# Shaping a Minibinder Against a Streptomyces Cupin Domain

Our target is a cupin domain from an unclassified Streptomyces, possibly one part of a larger protein: MPVSQLGRRQGTPRPAYRGADTDATLSDQLELEHAGHPGTVDPGHALVRYTIPSDGRDVLPTIRAQFHRIRTGAETTPRLETGSSVYQVFEGSGEVTVGDFSWSVTRGDLFVVPSWTRLSIRSQASPSDSDSGALDLFQFSDAPILSKLNLFRAHTEESHA

Our starting binder is a helical miniprotein of 81 residues: RNVIREFYLSFVEHAHRELPSVSDDLYRRMVNYVERLADAGEFDFVDDPSFDPLSEDFFDRMLEVLSDTQTALYEMILESQ

Co-folded model of the target and the binder:
Amino acid sequence: MPVSQLGRRQGTPRPAYRGADTDATLSDQLELEHAGHPGTVDPGHALVRYTIPSDGRDVLPTIRAQFHRIRTGAETTPRLETGSSVYQVFEGSGEVTVGDFSWSVTRGDLFVVPSWTRLSIRSQASPSDSDSGALDLFQFSDAPILSKLNLFRAHTEESHA
Amino acid sequence: RNVIREFYLSFVEHAHRELPSVSDDLYRRMVNYVERLADAGEFDFVDDPSFDPLSEDFFDRMLEVLSDTQTALYEMILESQ
């Protein structure tokens, strides 16, 4: 499981979760993927789930918070989850495909992924002269509630034939 | 449309579809609850162009609204069990 777990500070989780520890954790996951290490999510995709350090529970009892970093030019393997998610683009730009619809996203955009709807995310390729960053997204989902109700399921499509 | 409203209506519809304990009456009550919050402007902050979506205050507001609303809907389901 390439997902790392980080504790939270009292108050707003975003500054604490975007600090040096979060960036280092995401960069370490991407470096392991780049070297071909087993256990990464997708090529170029790092994921951190925000948990309580003492027991690994989600930081909120009813909402899961996760942070995604997708390397420039990379694309996630299509995935479906039961339940819904709100995504917020934190940095970068790219294209999201939700079901049969695709559109461009950039820093500050919000979108919803409905229950059991095919999702993939592609990070924009770098401009030639920039030190372009990855596409960073914050995800809020109802996964903890669905798990309590025995409704959570997930499916990731095969990425090779 | 408003992403938080869409998020919760999607949850309520999914629960109605999959859980026998979520009757048509409970489904309507849950939808009405979400719509009352939307009508009261509780979700409007996500569409406010003057509110920086990357600010600490925006993130705190998002977590508060999502957690409070999700908890209320979950408790309605539990009370029907």
């Amino acid at each position: 499981m390439p997902v790392s777990q980080l504790g939270r500070r009292q108050g707003t989780p975003r500054p604490a979760y975007r600090g040096a520890d979060t960036d280092a954790t995401l960069s370490d996951q991407l470096e392991l993927e780049h070297a071909g290490h087993p256990g990464t999510v997708d090529p170029g995709h790092a994921l951190v789930r925000y948990t309580i350090p003492s027991d690994g529970r989600d930081v909120l009892p009813t909402i899961r918070a996760q942070f995604h970093r997708i390397r420039t030019g990379a694309e996630t393997t299509p995935r479906l989850e039961t339940g819904s998610s709100v995504y917020q683009v934190f940095e970068g730009s790219g294209e999201v495909t939700v079901g049969d619809f695709s559109w461009s996203v950039t820093r500050g955009d919000l979108f919803v992924v409905p229950s059991w709807t095919r999702l993939s995310i592609r990070s924009q390729a770098s401009p030639s002269d920039s030190d372009s960053g990855a596409l960073d997204l914050f995800q809020f989902s109802d996964a903890p509630i669905l798990s309590k109700l025995n409704l959570f399921r997930a499916h990731t499509e095969e990425s090779h034939a | 449309r408003n992403v938080i409203r869409e998020f919760y209506l999607s949850f309520v519809e999914h629960a109605h579809r999959e859980l026998p304990s979520v009757s048509d009456d409970l489904y309507r009550r849950m939808v009405n609850y979400v719509e009352r919050l939307a009508d009261a402007g509780e979700f409007d902050f996500v569409d406010d162009p003057s509110f920086d979506p990357l600010s600490e205050d925006f993130f705190d507001r998002m977590l508060e609204v999502l957690s409070d609303t999700q908890t209320a809907l979950y408790e309605m389901i539990l009370e029907s069990q």

Let's begin with the site. The target offers a largely hydrophobic patch of strands, including Val86, Leu110 and Phe140, and a helical stretch bearing Ile145, Leu146, Lys148 and Leu149. The binder lays helices 1 and 4 across these surfaces, while one of its loops reaches target Gln88, Phe90 and Arg107.

Every structure here, and every verdict on whether binding rises, falls or holds, is computed rather than measured. Each design makes one mutation in the best binder so far, which we call the template.

## Around the target's helix

We start with Q70H, in binder helix 4, where the glutamine rests against target Thr62, Ile63 and Ile145. The change seems to hurt predicted binding, so we keep the template. Histidine retains those neighbors and adds target Asp142, while binder Phe7 loses touch with target Ile63. Perhaps a rigid, polar ring fits this mostly nonpolar spot awkwardly.

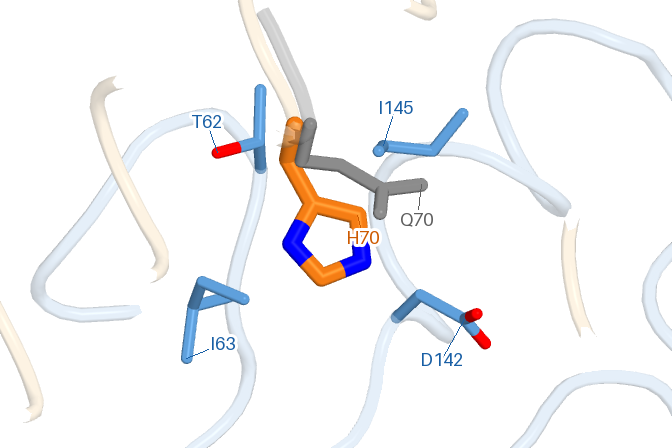
Q70H is shown with the old side chain in gray, the new one in orange, and target Thr62, Ile63, Asp142 and Ile145 in blue. In every panel, a dashed line is a polar contact in that particular model; some don't hold up in repeat predictions, and the text doesn't count them.

The F11Y design adds a hydroxyl to a helix 1 ring that lies against target Ile145 and Leu146. It is predicted to bind neither more strongly nor more weakly than the template, which stays. Tyrosine keeps the same partners, suggesting that the ring is what matters. Helix 4 picks up contacts elsewhere, with no evident benefit.

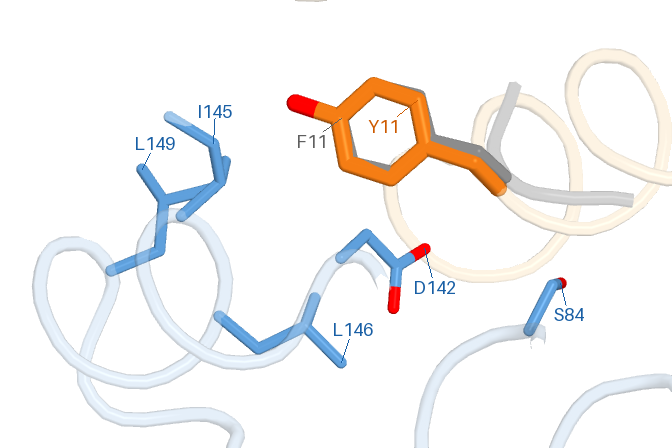
F11Y is shown with target Asp142, Ile145, Leu146 and Leu149.

S67G removes a helix 4 side chain that only grazes target Thr62 and Ile63. For predicted binding, the mutation is neutral, and we leave it behind. Glycine is just as lightly engaged, so the serine probably contributes little in this template.

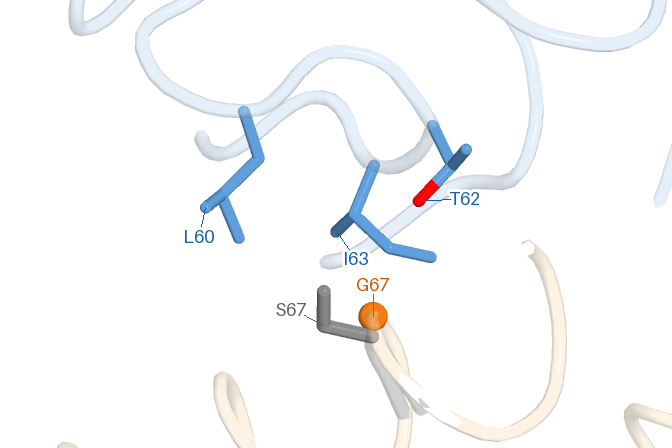
S67G is shown beside target Leu60, Thr62 and Ile63.

Farther along helix 4, Y74F takes the hydroxyl off a ring that meets target Ile145, Lys148 and Leu149. The change appears to weaken modelled binding, and Tyr74 stays. Phenylalanine touches the same residues, so the local contacts don't explain the loss. Elsewhere, binder His14 trades target Leu146 and Leu151 for a hydrogen bond to Ser115. The hydroxyl may suit the polar surroundings of Lys148, but that is a guess.

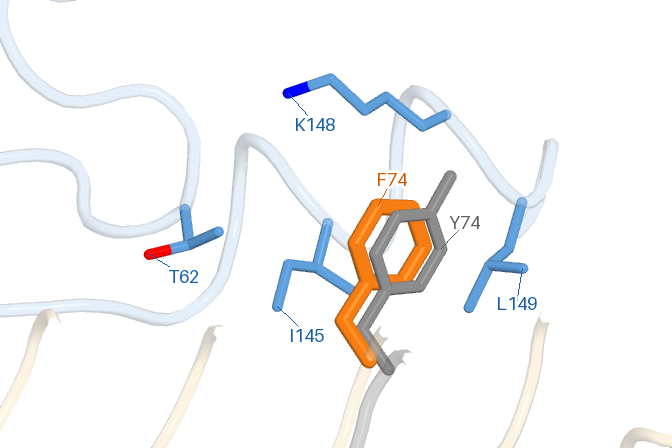
Y74F is shown with target Thr62, Ile145, Lys148 and Leu149.

## The binder's middle helices and loop

A40N sits in binder helix 2, where alanine has no lasting contact with the target. The design is predicted to bind about as well as the template, and we keep alanine. Asparagine finds no partner either, which is probably why so little changes.

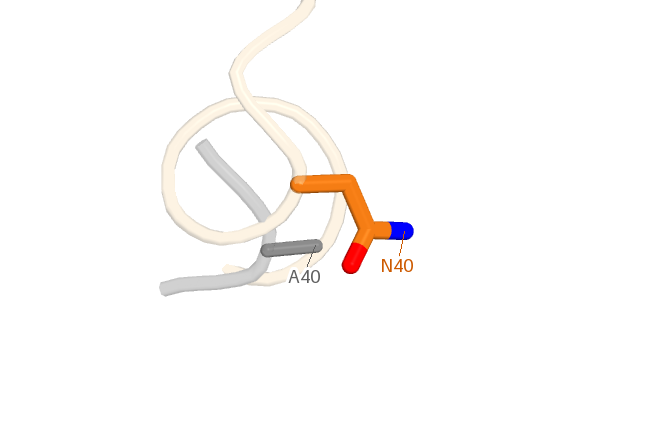
A40N is shown with no target residue near enough to draw.

In helix 3, V46I enlarges a side chain that leans on target Leu110. The computed effect on binding is neutral, so valine remains. Isoleucine leans on that same leucine, and its extra carbon reaches nothing new.

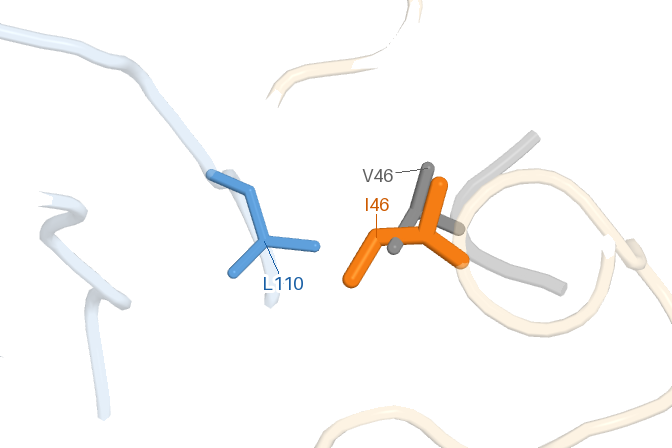
V46I is shown next to target Leu110.

Now take L54Q, in the binder loop, where leucine lies against target Phe90 and Arg107. The change seems to help predicted binding, and this design becomes the template. Glutamine keeps both neighbors. Farther away, binder Asp60 forms a salt bridge with target Arg14, and binder Leu63 meets target Leu60. Those contacts also appear with F11Y, to no advantage, so a likelier reason is local: an amide may suit the charged arginine better while its short carbon chain still covers the ring.

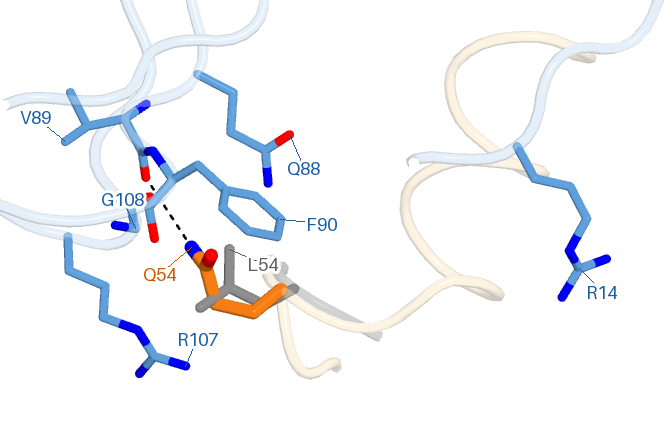
L54Q is shown with target Gln88, Phe90, Arg107 and Gly108.

## The central patch and its borders

We build L66Y on the template that now carries Gln54. This helix 4 leucine nestles against target Ile63 and Phe140. The variant is predicted to be a much weaker binder, and we drop it. Tyrosine meets the same pair, and the binder's Asp60 salt bridge disappears. Plausibly, a space that accommodates leucine is a poor home for a larger ring with a polar tip.

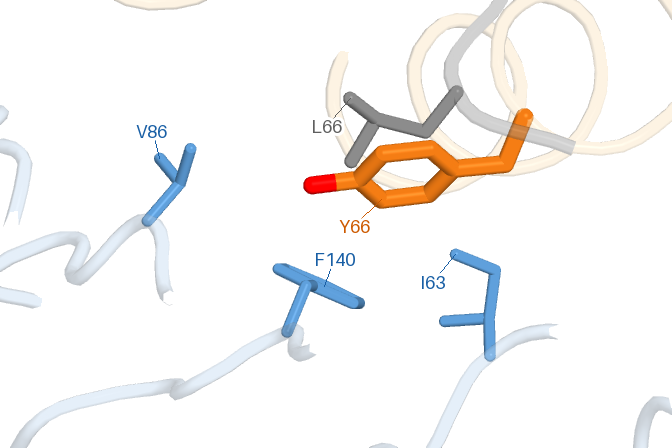
L66Y is shown with target Ile63, Val86 and Phe140.

S10L replaces a helix 1 serine that hydrogen-bonds to target Ser84. For modelled binding, it is neutral, and serine stays. Leucine gives up the hydrogen bond and settles against target Ser84 and Pro114, while the Asp60 salt bridge again drops out. New packing may roughly repay the lost polar interactions.

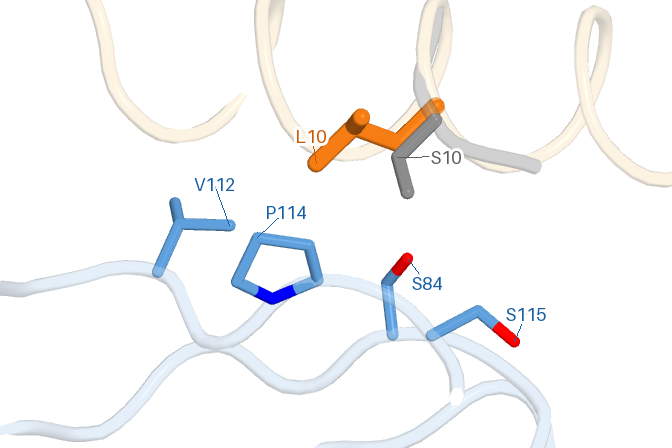
S10L is shown among target Ser84, Val112, Pro114 and Ser115.

With Y74D, we return to the binder tyrosine that covers target Ile145, Lys148 and Leu149. The change seems to hurt predicted binding badly, and the template stands. The binder can no longer be placed reliably on the target, so we have no new contacts to read. You might expect aspartate to pair with the lysine, but it probably costs far more to remove a broad ring and put a charge beside hydrophobic side chains.

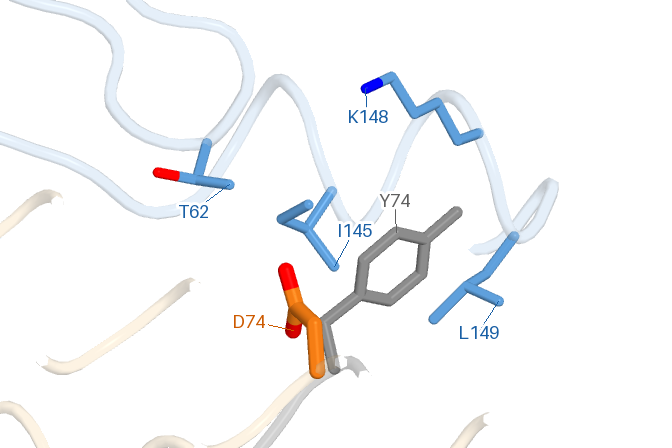
Y74D is shown with target Thr62, Ile145, Lys148 and Leu149.

D60S changes the helix 4 aspartate that makes the salt bridge to target Arg14. The resulting binder is expected to be neither stronger nor weaker, so we retain Asp60. Serine only brushes target Arg14 and Pro15. The bridge thus appears to be worth little, as is common for charge pairs that compete with water.

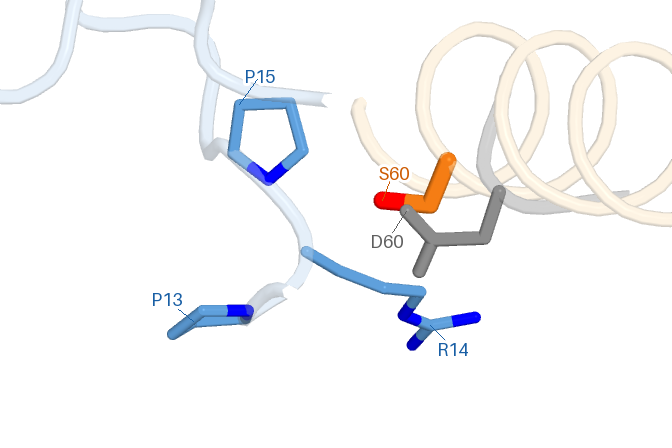
D60S is shown beside target Pro13, Arg14 and Pro15.

Nearby in helix 4, F58M swaps a ring that touches target Gln88 for a flexible chain. For predicted binding, this is strongly detrimental, and we keep phenylalanine. Methionine holds no stable target contact. Binder Pro53 loses its backbone hydrogen bond to target Gln88 and its contact with Gly108, while target Phe140 exchanges binder Phe59 for Ile4 and Phe7. Such scattered changes suggest that Phe58 braces the binder's loop and helices in position.

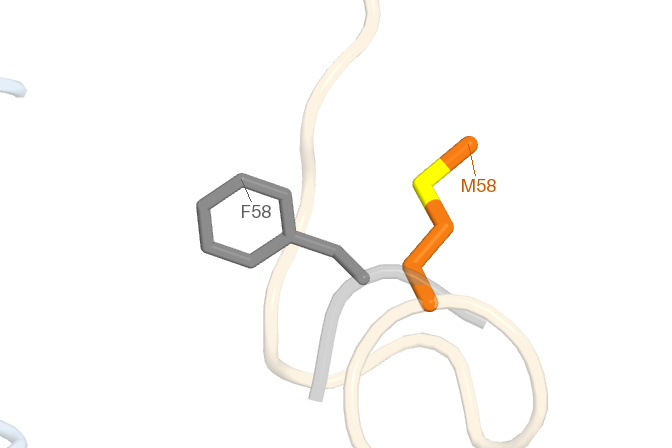
F58M is shown with the old binder laid onto the new pose and no target residue near enough to draw.

F7L shrinks a helix 1 residue that reaches target Ile63, Ser84, Ser85, Val86, Ser141 and Asp142. The change looks very damaging to computed binding, so Phe7 stays. Leucine still meets Ser84, Ser85 and Val86 but loses the others. It apparently takes the full ring to span this recess, and being hydrophobic is not enough.

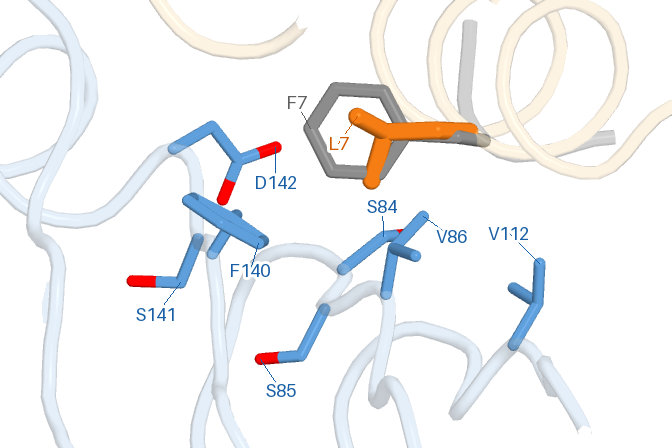
F7L is shown with target Ser84, Ser85, Val86, Ser141 and Asp142.

## Along the target's loops

The H14T design alters a helix 1 histidine that, in the current template, touches target Thr82 and Leu146. It is predicted to be the stronger binder and becomes our template, carrying Thr14 along with Gln54. Threonine gives up those contacts and hydrogen-bonds to target Ser115. Binder Ser10 also gains a hydrogen bond to the backbone of Ser115, although the Asp60 salt bridge is lost. The smaller side chain may let this part of the helix seat more neatly against the polar loop.

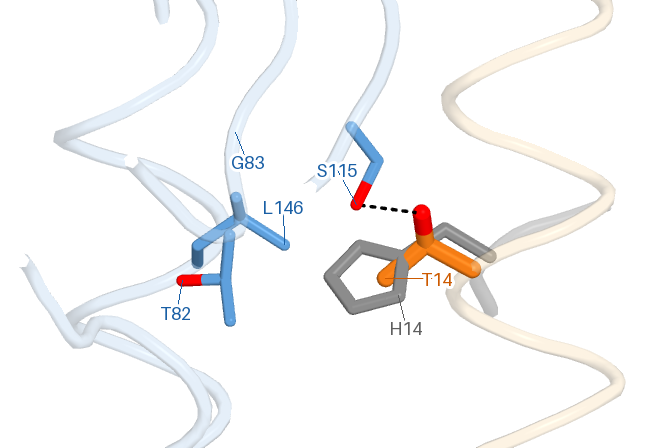
H14T is shown with target Thr82, Gly83, Ser115 and Leu146.

E56D shortens a helix 4 glutamate that has no regular partner on the target. Its predicted effect on binding is neutral, and we don't carry it forward. Aspartate forms a salt bridge with target Arg18, the Asp60 bridge returns, and binder Phe59 meets target Tyr17. Once again, extra charge pairs seem to buy little.

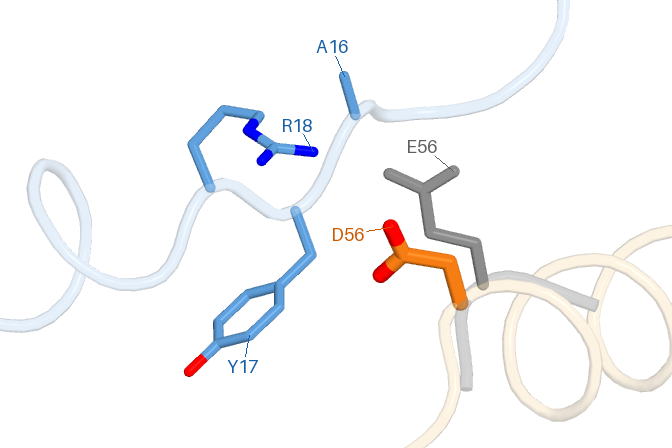
E56D is shown beside target Ala16, Tyr17 and Arg18.

S67I puts a branched side chain in place of the helix 4 serine, which by now rests against target Leu60. The change seems to hurt modelled binding, so serine remains. Isoleucine touches the same leucine, and the contacts offer no clear cause. Since glycine is tolerated here in an earlier template, my reading is that the position has little room for bulk.

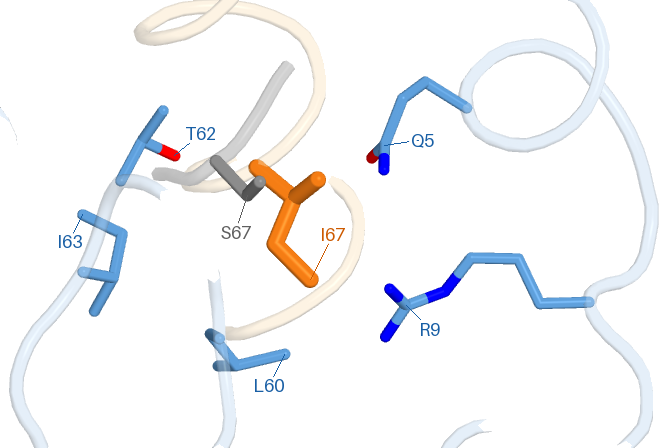
S67I is shown with target Gln5, Arg9, Leu60, Thr62 and Ile63.

One helical turn away, L63Q changes a binder leucine that sits against target Leu60 and Phe140. This design is computed to be the weaker binder, and the template holds. Glutamine keeps Leu60 and reaches target Tyr17 but lets go of Phe140, while binder Gln54 loses target Arg107. The same substitution that helps at position 54 probably costs us here because it removes nonpolar cover from a hydrophobic patch.

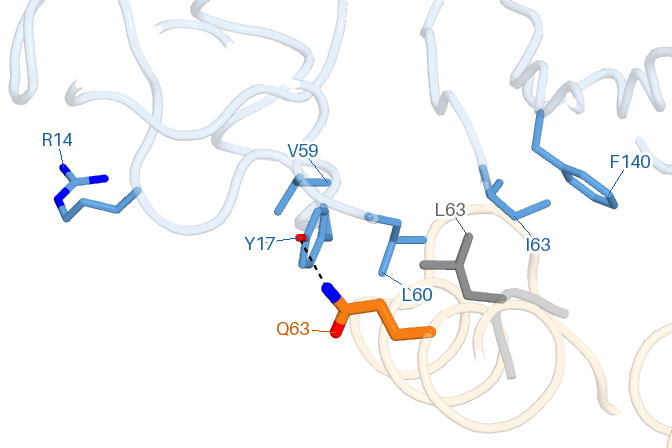
L63Q is shown with target Tyr17, Leu60, Ile63 and Phe140.

Q70L revisits the helix 4 glutamine, which now touches target Thr62 and Ile145. For predicted binding, the mutation is beneficial, and we adopt it. Leucine keeps both partners and adds target Ile63 and Asp142. Notice that histidine reaches exactly these residues with the opposite result. The difference is likely one of shape and polarity, with an aliphatic side chain fitting better between the isoleucines.

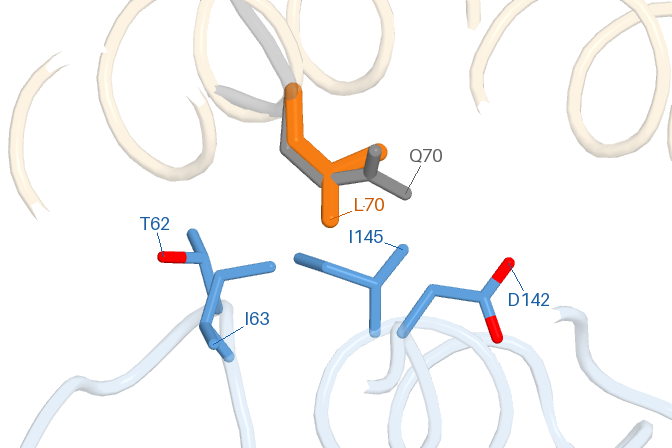
Q70L is shown with target Thr62, Ile63, Asp142 and Ile145.

## The interface as a whole

The best design overall combines L54Q, H14T and Q70L: RNVIREFYLSFVETAHRELPSVSDDLYRRMVNYVERLADAGEFDFVDDPSFDPQSEDFFDRMLEVLSDTLTALYEMILESQ

It is predicted to bind far better than the starting design, and its interface is modelled with confidence. In this complex, binder Gln54 hydrogen-bonds to target Glu91, Arg107 and the backbone of Phe90, supporting the idea that this edge suits a polar residue. Binder Asp52 also pairs with target Arg107, and binder Ser67 hydrogen-bonds to target Thr62.

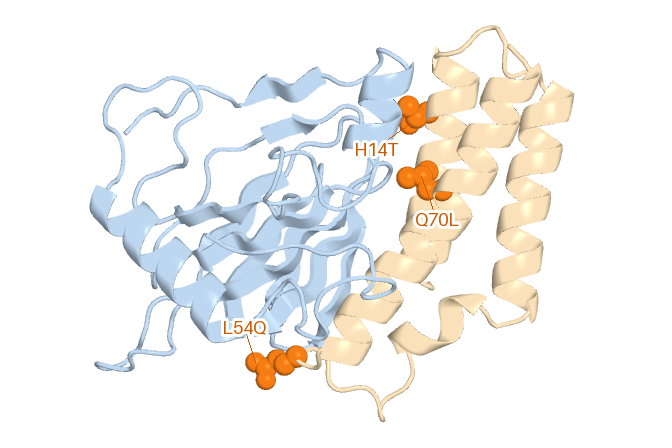
The final complex is shown with the target in pale blue, the binder in pale orange, and the side chains changed by H14T, L54Q and Q70L as orange spheres.

So what does this target want from a binder? The predictions favor a closely fitted hydrophobic center. On the binder, that means a full phenylalanine ring at position 7 and leucines at 63, 66 and 70, which together cover target Leu60, Ile63, Phe140 and Ile145. They also favor phenylalanine at 58, apparently as a brace, and tyrosine at 74 against the target's helix.

Around that center, they favor hydrogen-bonding side chains: threonine at binder position 14, facing target Ser115, and glutamine at 54, facing target Glu91 and Arg107. Binder position 67 does best when small. Positions 10, 11, 40, 46, 56 and 60 tolerate the substitutions tried, and salt bridges to target Arg14 or Arg18 seem to add little.

On the binder, the predictions argue against shrinking or removing the rings at 7, 58 and 74, against added bulk at 66 and 67, and against polar side chains at 63 and 70. A mutation can keep every neighbor and still weaken predicted binding, so ask how well a side chain's size and chemistry suit the surface it touches.